Designing a minibinder against a Synergistales methyltransferase

The target was a methyltransferase from Synergistales, possibly a single domain of the full protein.

Target sequence: MKDVRPTTSIVIEAIFNILGPLSNVAFLDLFAGTGRVALEAWSRGARPVVAVELLRRRCEAVKRAGVKPEEGLVLLFMDVRRAIRWLDKRGYSFNVIFADPPYDSSWATETLELLTSKRGLVRPGGVIMLERSSREIVNGIPKCLQLVDERRYGDTVLSTFRFAEGD

The starting binder, 78 residues long: NEEMTFKEFIESLERRIEENPDDEELREDLERIIEMLRRVREAMKDGDTVKAVFEDPVYVLILRKGEGDDSIIIKVFN

Predicted starting complex, target first:
């Protein structure tokens, strides 16, 4: 079974053209796959970079005492809900969050809700970039998010949401 | 807590795939991890550290880059 997800070289280039400079930008890649987007952000100077990738084998999370937000690259091999709790508990916050959830799933809407439900996870003025199928409809966008850009690359749409200043 | 080279760690994951030939989900998960870790290796510069957190089995890796192709040392915490 192979589910080809089209974060192609063209889409990756578009992401970083839209974002601009990333030196010392806190970057979260929530559905990282093999890490192409997260590693590109890291190479462009983003710090910290967190990449989350689900393993289908379910397990218990490790509790680690004394872990603070890291300035480097962190790979979290856990489901997204658990990863968001893990990050929130440890005081992480991000200027940029990228999400490329499985196409035709409820995750596109759920991701926006989940990210904005945690106070402080998205920094004031931060952005969430959502990659989705052109055939998907994203309903129920949280009021703290404003769609500010949308680009189409074949059957792929890249939507950029700004986190409202007034949190 | 163990230390090993990047190569030794990857080989341990590959061995786990070989030892479980009928477990397609395990193979797919481990292959994805291996691919991501190889990309991380290519991106690391001298002095970089990378933290990886796994849930099954539960452990944490710290990767540190030295000089040369086999310079990445992985410290495993259980």
């Amino acid at each position: 079974m192979k589910d080809v997800r089209p974060t192609t070289s063209i889409v990756i280039e578009a992401i970083f053209n839209i974002l601009g400079p990333l030196s010392n930008v806190a970057f979260l890649d929530l559905f990282a796959g093999t890490g192409r987007v997260a590693l590109e952000a890291w190479s462009r100077g983003a710090r910290p970079v967190v990449a989350v990738e689900l393993l289908r084998r379910r397990c218990e999370a490790v509790k680690r005492a004394g872990v603070k937000p890291e300035e480097g690259l962190v790979l979290l091999f856990m489901d997204v809900r658990r990863a968001i709790r893990w990050l929130d508990k440890r005081g992480y916050s991000f200027n940029v969050i990228f999400a490329d959830p499985p196409y035709d799933s409820s995750w596109a809407t759920e991701t926006l809700e989940l990210l904005t439900s945690k106070r402080g996870l998205v920094r004031p003025g931060g952005v969430i970039m959502l990659e989705r199928s052109s055939r998907e409809i994203v309903n129920g966008i949280p009021k703290c998010l404003q769609l500010v850009d949308e680009r189409r690359y074949g059957d792929t749409v890249l939507s950029t949401f700004r986190f409202a200043e007034g949190d | 807590n163990e230390e090993m080279t990047f190569k030794e760690f990857i080989e341990s994951l590959e061995r786990r795939i070989e030892e479980n030939p009928d477990d397609e989900e395990l193979r797919e998960d481990l292959e994805r991890i291996i691919e991501m870790l190889r990309r991380v290796r290519e991106a690391m510069k001298d002095g970089d550290t990378v933290k990886a957190v796994f849930e099954d089995p539960v452990y944490v890796l710290i990767l540190r880059k030295g000089e040369g192709d086999d310079s990445i040392i992985i410290k495993v915490f259980n």

The target's site combined an exposed strand carrying L73, L75 and F77, a helix bearing L39 and W42, and loops containing T34, R56 and R57. The binder laid its second helix across this surface and paired its second strand with the target's strand.

All structures were computed, and every verdict on binding came from a prediction of the interface, not a measurement. Each candidate was built from, and compared with, the best design so far, called the baseline. Substitutions always refer to the binder.

Candidate 1. E25D shortened an acidic residue in the second helix that only grazed target R56 and R57. The predicted effect was neutral, and the baseline stayed. D25 formed a salt bridge with target R56 while binder D29 lost its own, so one charge pair probably just replaced another.

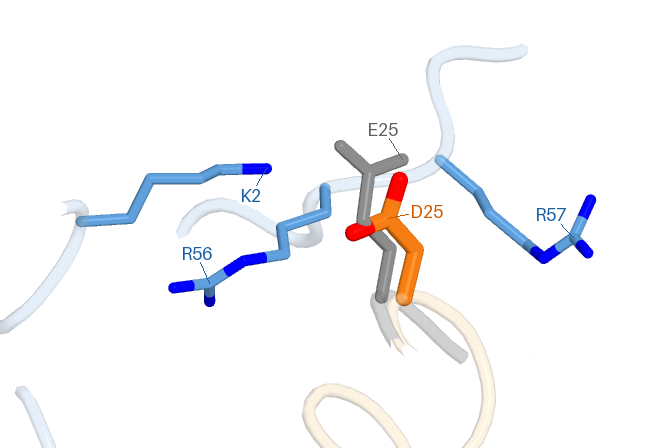
E25D near target K2, R56 and R57, with the old side chain gray, the new one orange and target residues blue. Dashes in these pictures mark polar contacts in a single prediction; only those that persist from model to model count as bonds in the text.

Candidate 2. A43Y enlarged a second-helix residue that rested against target W42. The predicted effect was positive, and this became the baseline. The tyrosine reached target L39 and S43 as well as W42, and binder R39 gained a hydrogen bond to the backbone of target T34. The ring likely covered surface that alanine had left exposed, outweighing contacts lost at binder D29 and V58.

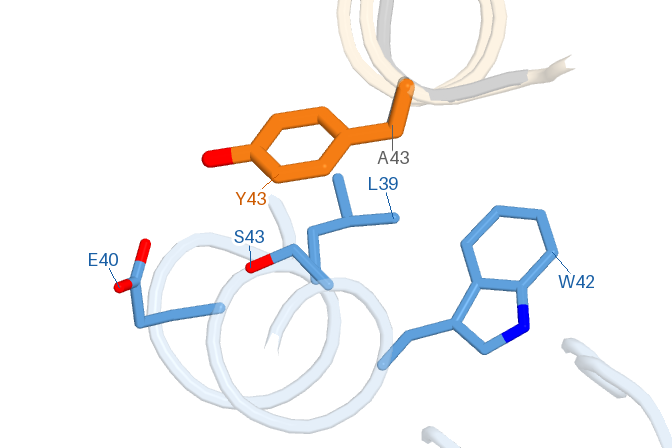
A43Y with target L39, E40, W42 and S43.

Candidate 3. V58Y replaced a loop valine lying against target K63. With a neutral predicted effect, it was not kept. The tyrosine leaned on target R64 instead, apparently an even trade.

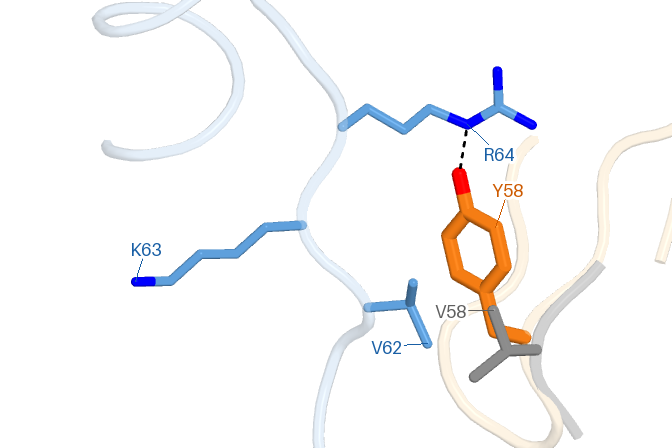
V58Y beside target V62, K63 and R64.

Candidate 4. L37S put a small polar group in the second helix, where leucine had brushed target L75. Its predicted effect was negative. Serine made no lasting target contact, and binder V40 lost touch with target L73. The leucine may have supported the hydrophobic packing around it more than its slight direct contact suggested.

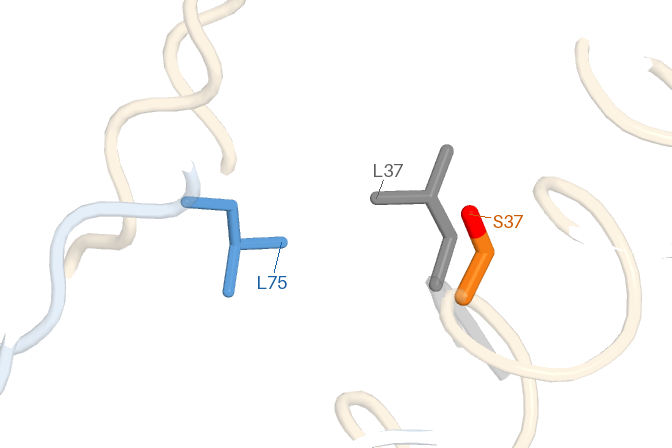
L37S and target L75.

Candidate 5. I72V trimmed a fourth-strand residue with no stable target contact. The predicted effect was negligible, so the baseline stood. Valine also stayed clear of the target and, being β-branched like isoleucine, probably suited the strand equally well.

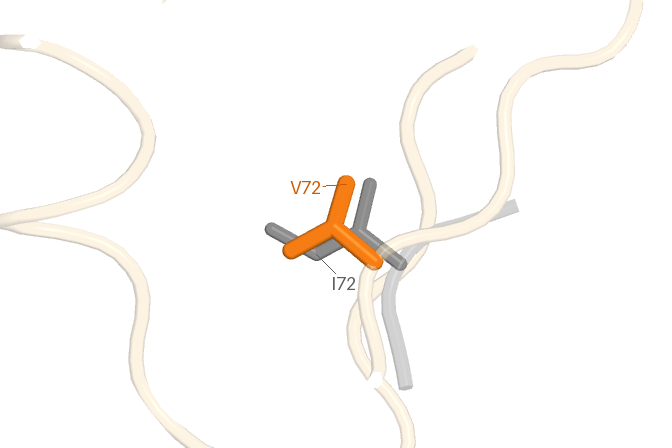
I72V, with no target residue near enough to draw.

Candidate 6. M36K introduced a charge in the second helix, where methionine nestled among target T34, E53, L75 and F77. The predicted effect was strongly negative, and no reliable binding pose emerged. Lysine is similarly long and flexible, but burying its charge against leucine and phenylalanine was presumably too costly, even with target E53 nearby.

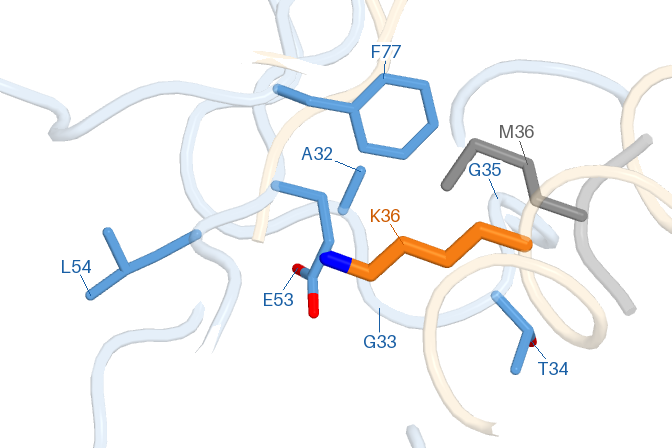
M36K overlaid on the baseline pose, near target T34, E53 and F77.

Candidate 7. V40I+F54T changed a helix valine touching target L39 and L73 and a strand phenylalanine touching target F77. Together they had a negative predicted effect. I40 additionally reached target L75, which binder V50 lost, and T54 still met target F77. Removing the aromatic ring or crowding the leucines could each have been responsible; the pair did not separate them.

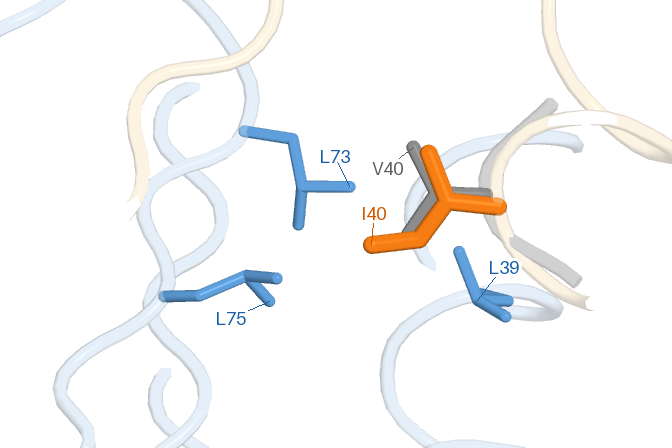
V40I among target L39, L73 and L75.

Candidate 8. K51I+A52P altered the second strand. K51 had a salt bridge to target E70 and backbone hydrogen bonds to target L73 and L75, while A52 lay against L75. The predicted effect was sharply negative, and the complex could not be modelled with confidence. Isoleucine cannot form the salt bridge, and proline, lacking a backbone NH, tends to disrupt sheets. Either could have undermined the pairing.

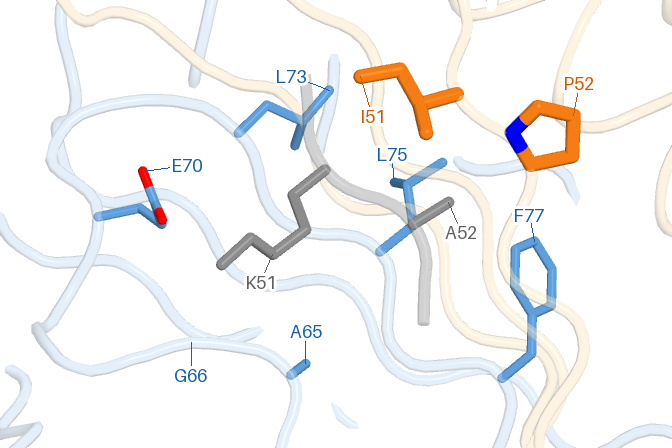
K51I+A52P overlaid on the baseline pose, near target E70, L73, L75 and F77.

Candidate 9. D29S+E35D shortened two acidic residues in the second helix. D29 had contacted target L55 and R56 and hydrogen-bonded to the backbone of R56 and R57; E35 had touched target T34. Here the predicted effect was negative. S29 only skimmed the loop, D35 fell out of contact, and binder M36 lost target E53 and L75. Reduced reach was a plausible cause, though neither substitution was tested alone.

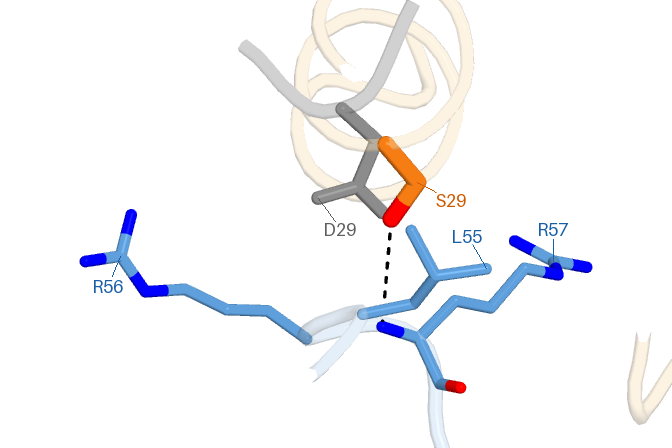
D29S beside target L55, R56 and R57.

Candidate 10. M44W placed a bulky ring just after the second helix, where methionine lay on target W42. A large negative predicted effect followed. Tryptophan still touched W42, but the binder shifted, breaking contacts from its E28, I33 and V50 to target R56, L55 and L75, respectively. The rigid ring probably could not fit without displacing the rest of the interface.

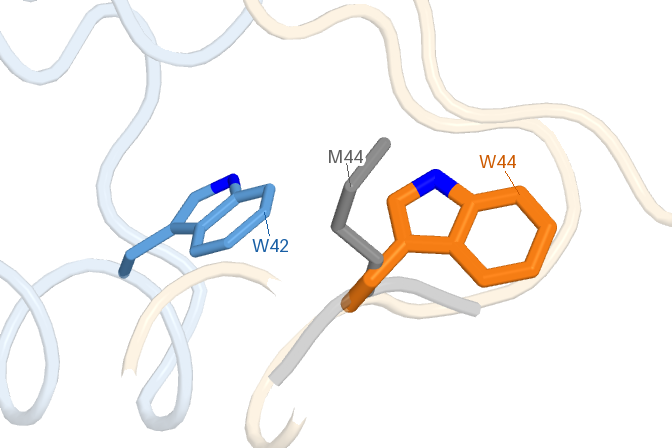
M44W and target W42.

Candidate 11. R39N+I72V combined a second-helix substitution with the earlier fourth-strand one. R39 had hydrogen-bonded to the backbone of target T34 and touched T34, R36 and L39, placing its charge near that of R36; I72 had no stable contact. The predicted effect was positive, and both entered the baseline. N39 kept the hydrogen bond without the like-charge clash. Binder L37 gained target F77 and D29 regained its salt bridge to target R56, although D23 lost one to R57. Since I72V alone had been neutral, relief of repulsion by R39N was the likelier explanation.

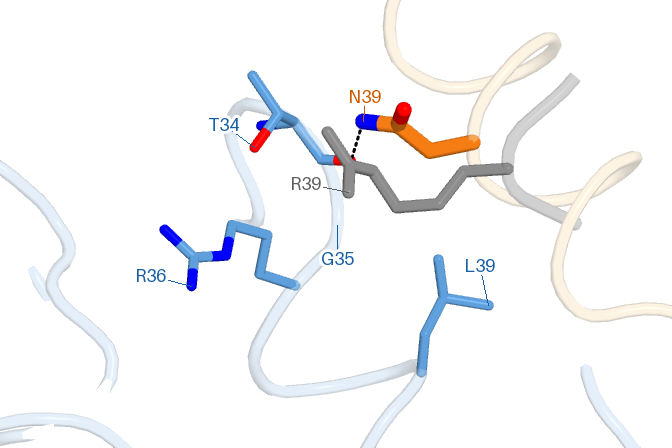
R39N with target T34, G35, R36 and L39.

Candidate 12. Y43F+F77P removed the hydroxyl from the tyrosine covering target L39, W42 and S43, and put proline in the fourth strand, where binder F77 had no lasting target contact. The predicted effect was heavily negative. F43 retained target L39 and S43 but lost W42, while P77 touched target A65. The lost contact or a distorted binder sheet might have explained it, but this candidate could not say which.

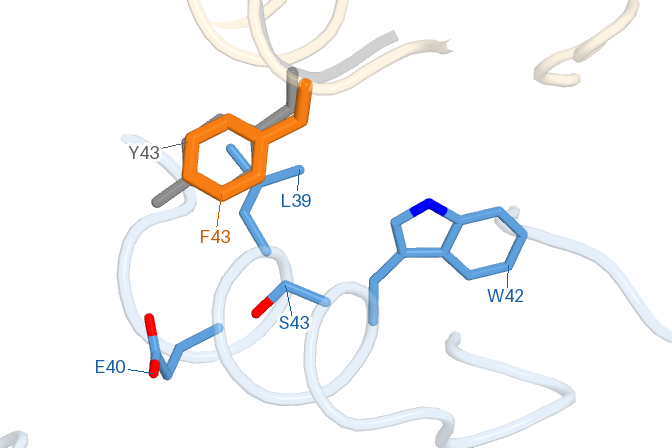
Y43F with target L39, E40, W42 and S43.

Candidate 13. F77P was next made alone, at the same non-contacting position. Again the predicted effect was strongly negative. Proline made no stable target contact, yet the pose moved, and binder E25, R32 and L37 lost interactions with target R56, L54 and F77, respectively. It likely disturbed the binder's own fold. This substitution was enough to account for the previous result, leaving Y43F unresolved.

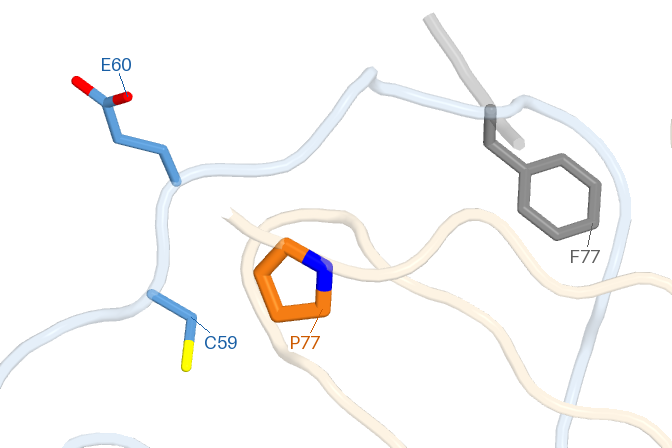
F77P near target C59 and E60, with the old binder overlaid on the new pose.

Candidate 14. L37E put an acid in place of the helix leucine, which now lay against target F77. The predicted effect was severely negative, with no dependable pose. Together with L37S, this suggested that the position needed a nonpolar side chain and tolerated a buried charge especially poorly.

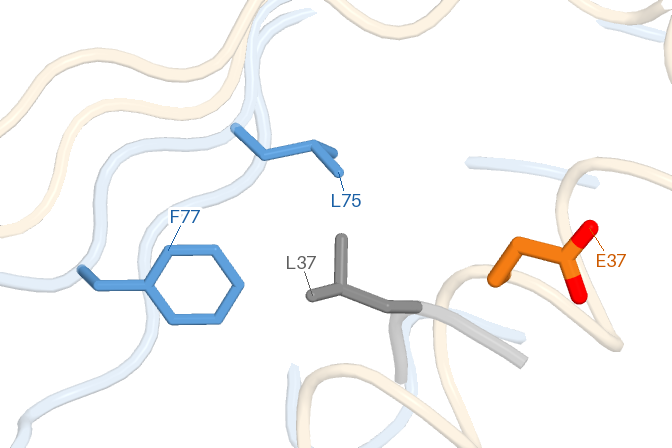
L37E near target L75 and F77.

Candidate 15. N39R+V50I restored arginine where asparagine hydrogen-bonded to the backbone of target T34, and enlarged a strand valine touching target W42, L73 and L75. The pair's predicted effect was negative. R39 again sat close to target R36. I50 kept the valine's partners, but binder M44 lost target W42. Renewed repulsion fitted candidate 11, although crowding by isoleucine could also have contributed.

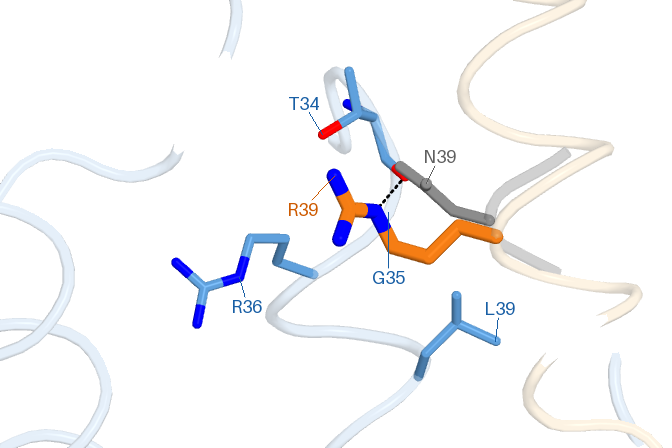
N39R with target T34, G35, R36 and L39.

Candidate 16. K75Y exchanged a fourth-strand lysine that had no persistent target contact. The predicted effect was positive, and the substitution joined the baseline. Tyrosine made no stable contact either, though binder E25 gained a hydrogen bond to target R56 involving the backbone. The contacts did not clearly explain the gain; tyrosine may have steadied the binder's sheet.

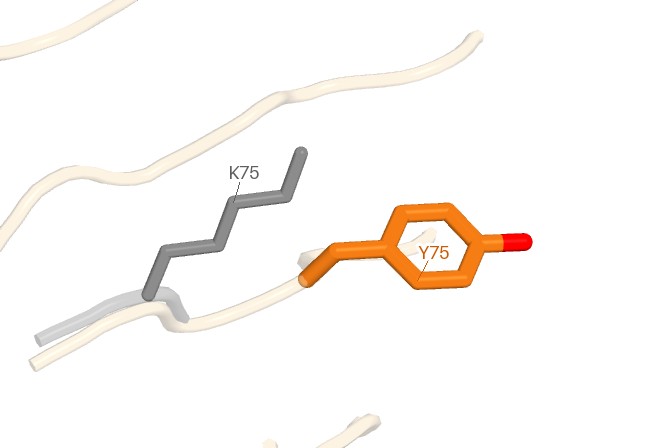
K75Y, with the old binder overlaid on the new pose and no target residue near enough to draw.

Candidate 16 was the best design overall, carrying R39N+A43Y+I72V+K75Y. Its modelled interface was confident, and its predicted binding was far better than the start's.

Final sequence: NEEMTFKEFIESLERRIEENPDDEELREDLERIIEMLRNVREYMKDGDTVKAVFEDPVYVLILRKGEGDDSVIIYVFN

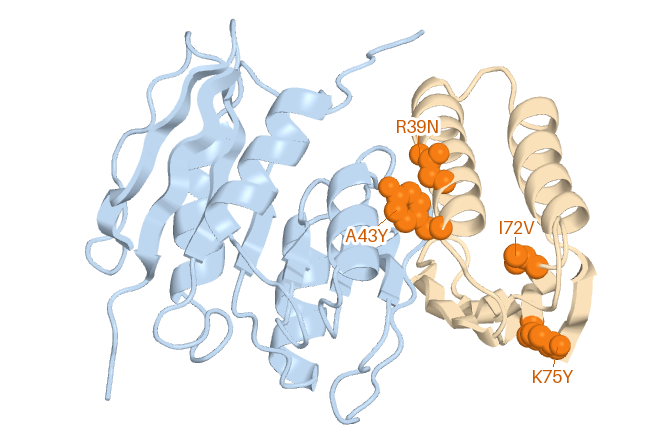
The final complex, with the target pale blue, the binder pale orange and side chains differing from the start as orange spheres.

The predictions favored a hydrophobic center, with binder I33, M36, L37, V40, V50 and F54 covering target L55, L73, L75 and F77, beside backbone pairing through binder K51 and V53. At the target helix they favored tyrosine at binder position 43, which in the final model spanned L39, W42 and S43 and hydrogen-bonded to E40. Next to it, at 44, flexible methionine suited better than tryptophan.

Around the rim, the models favored neutral asparagine at binder position 39, bonding to the backbone of target T34, and retained acidic residues such as binder D29 facing the target's arginine-rich loop. Tyrosine was preferred to lysine at binder position 75, away from the interface. The predictions argued against charge at binder positions 36 and 37, serine at 37, a positive side chain beside target R36, and proline in the binder's strands, even where it need not touch the target.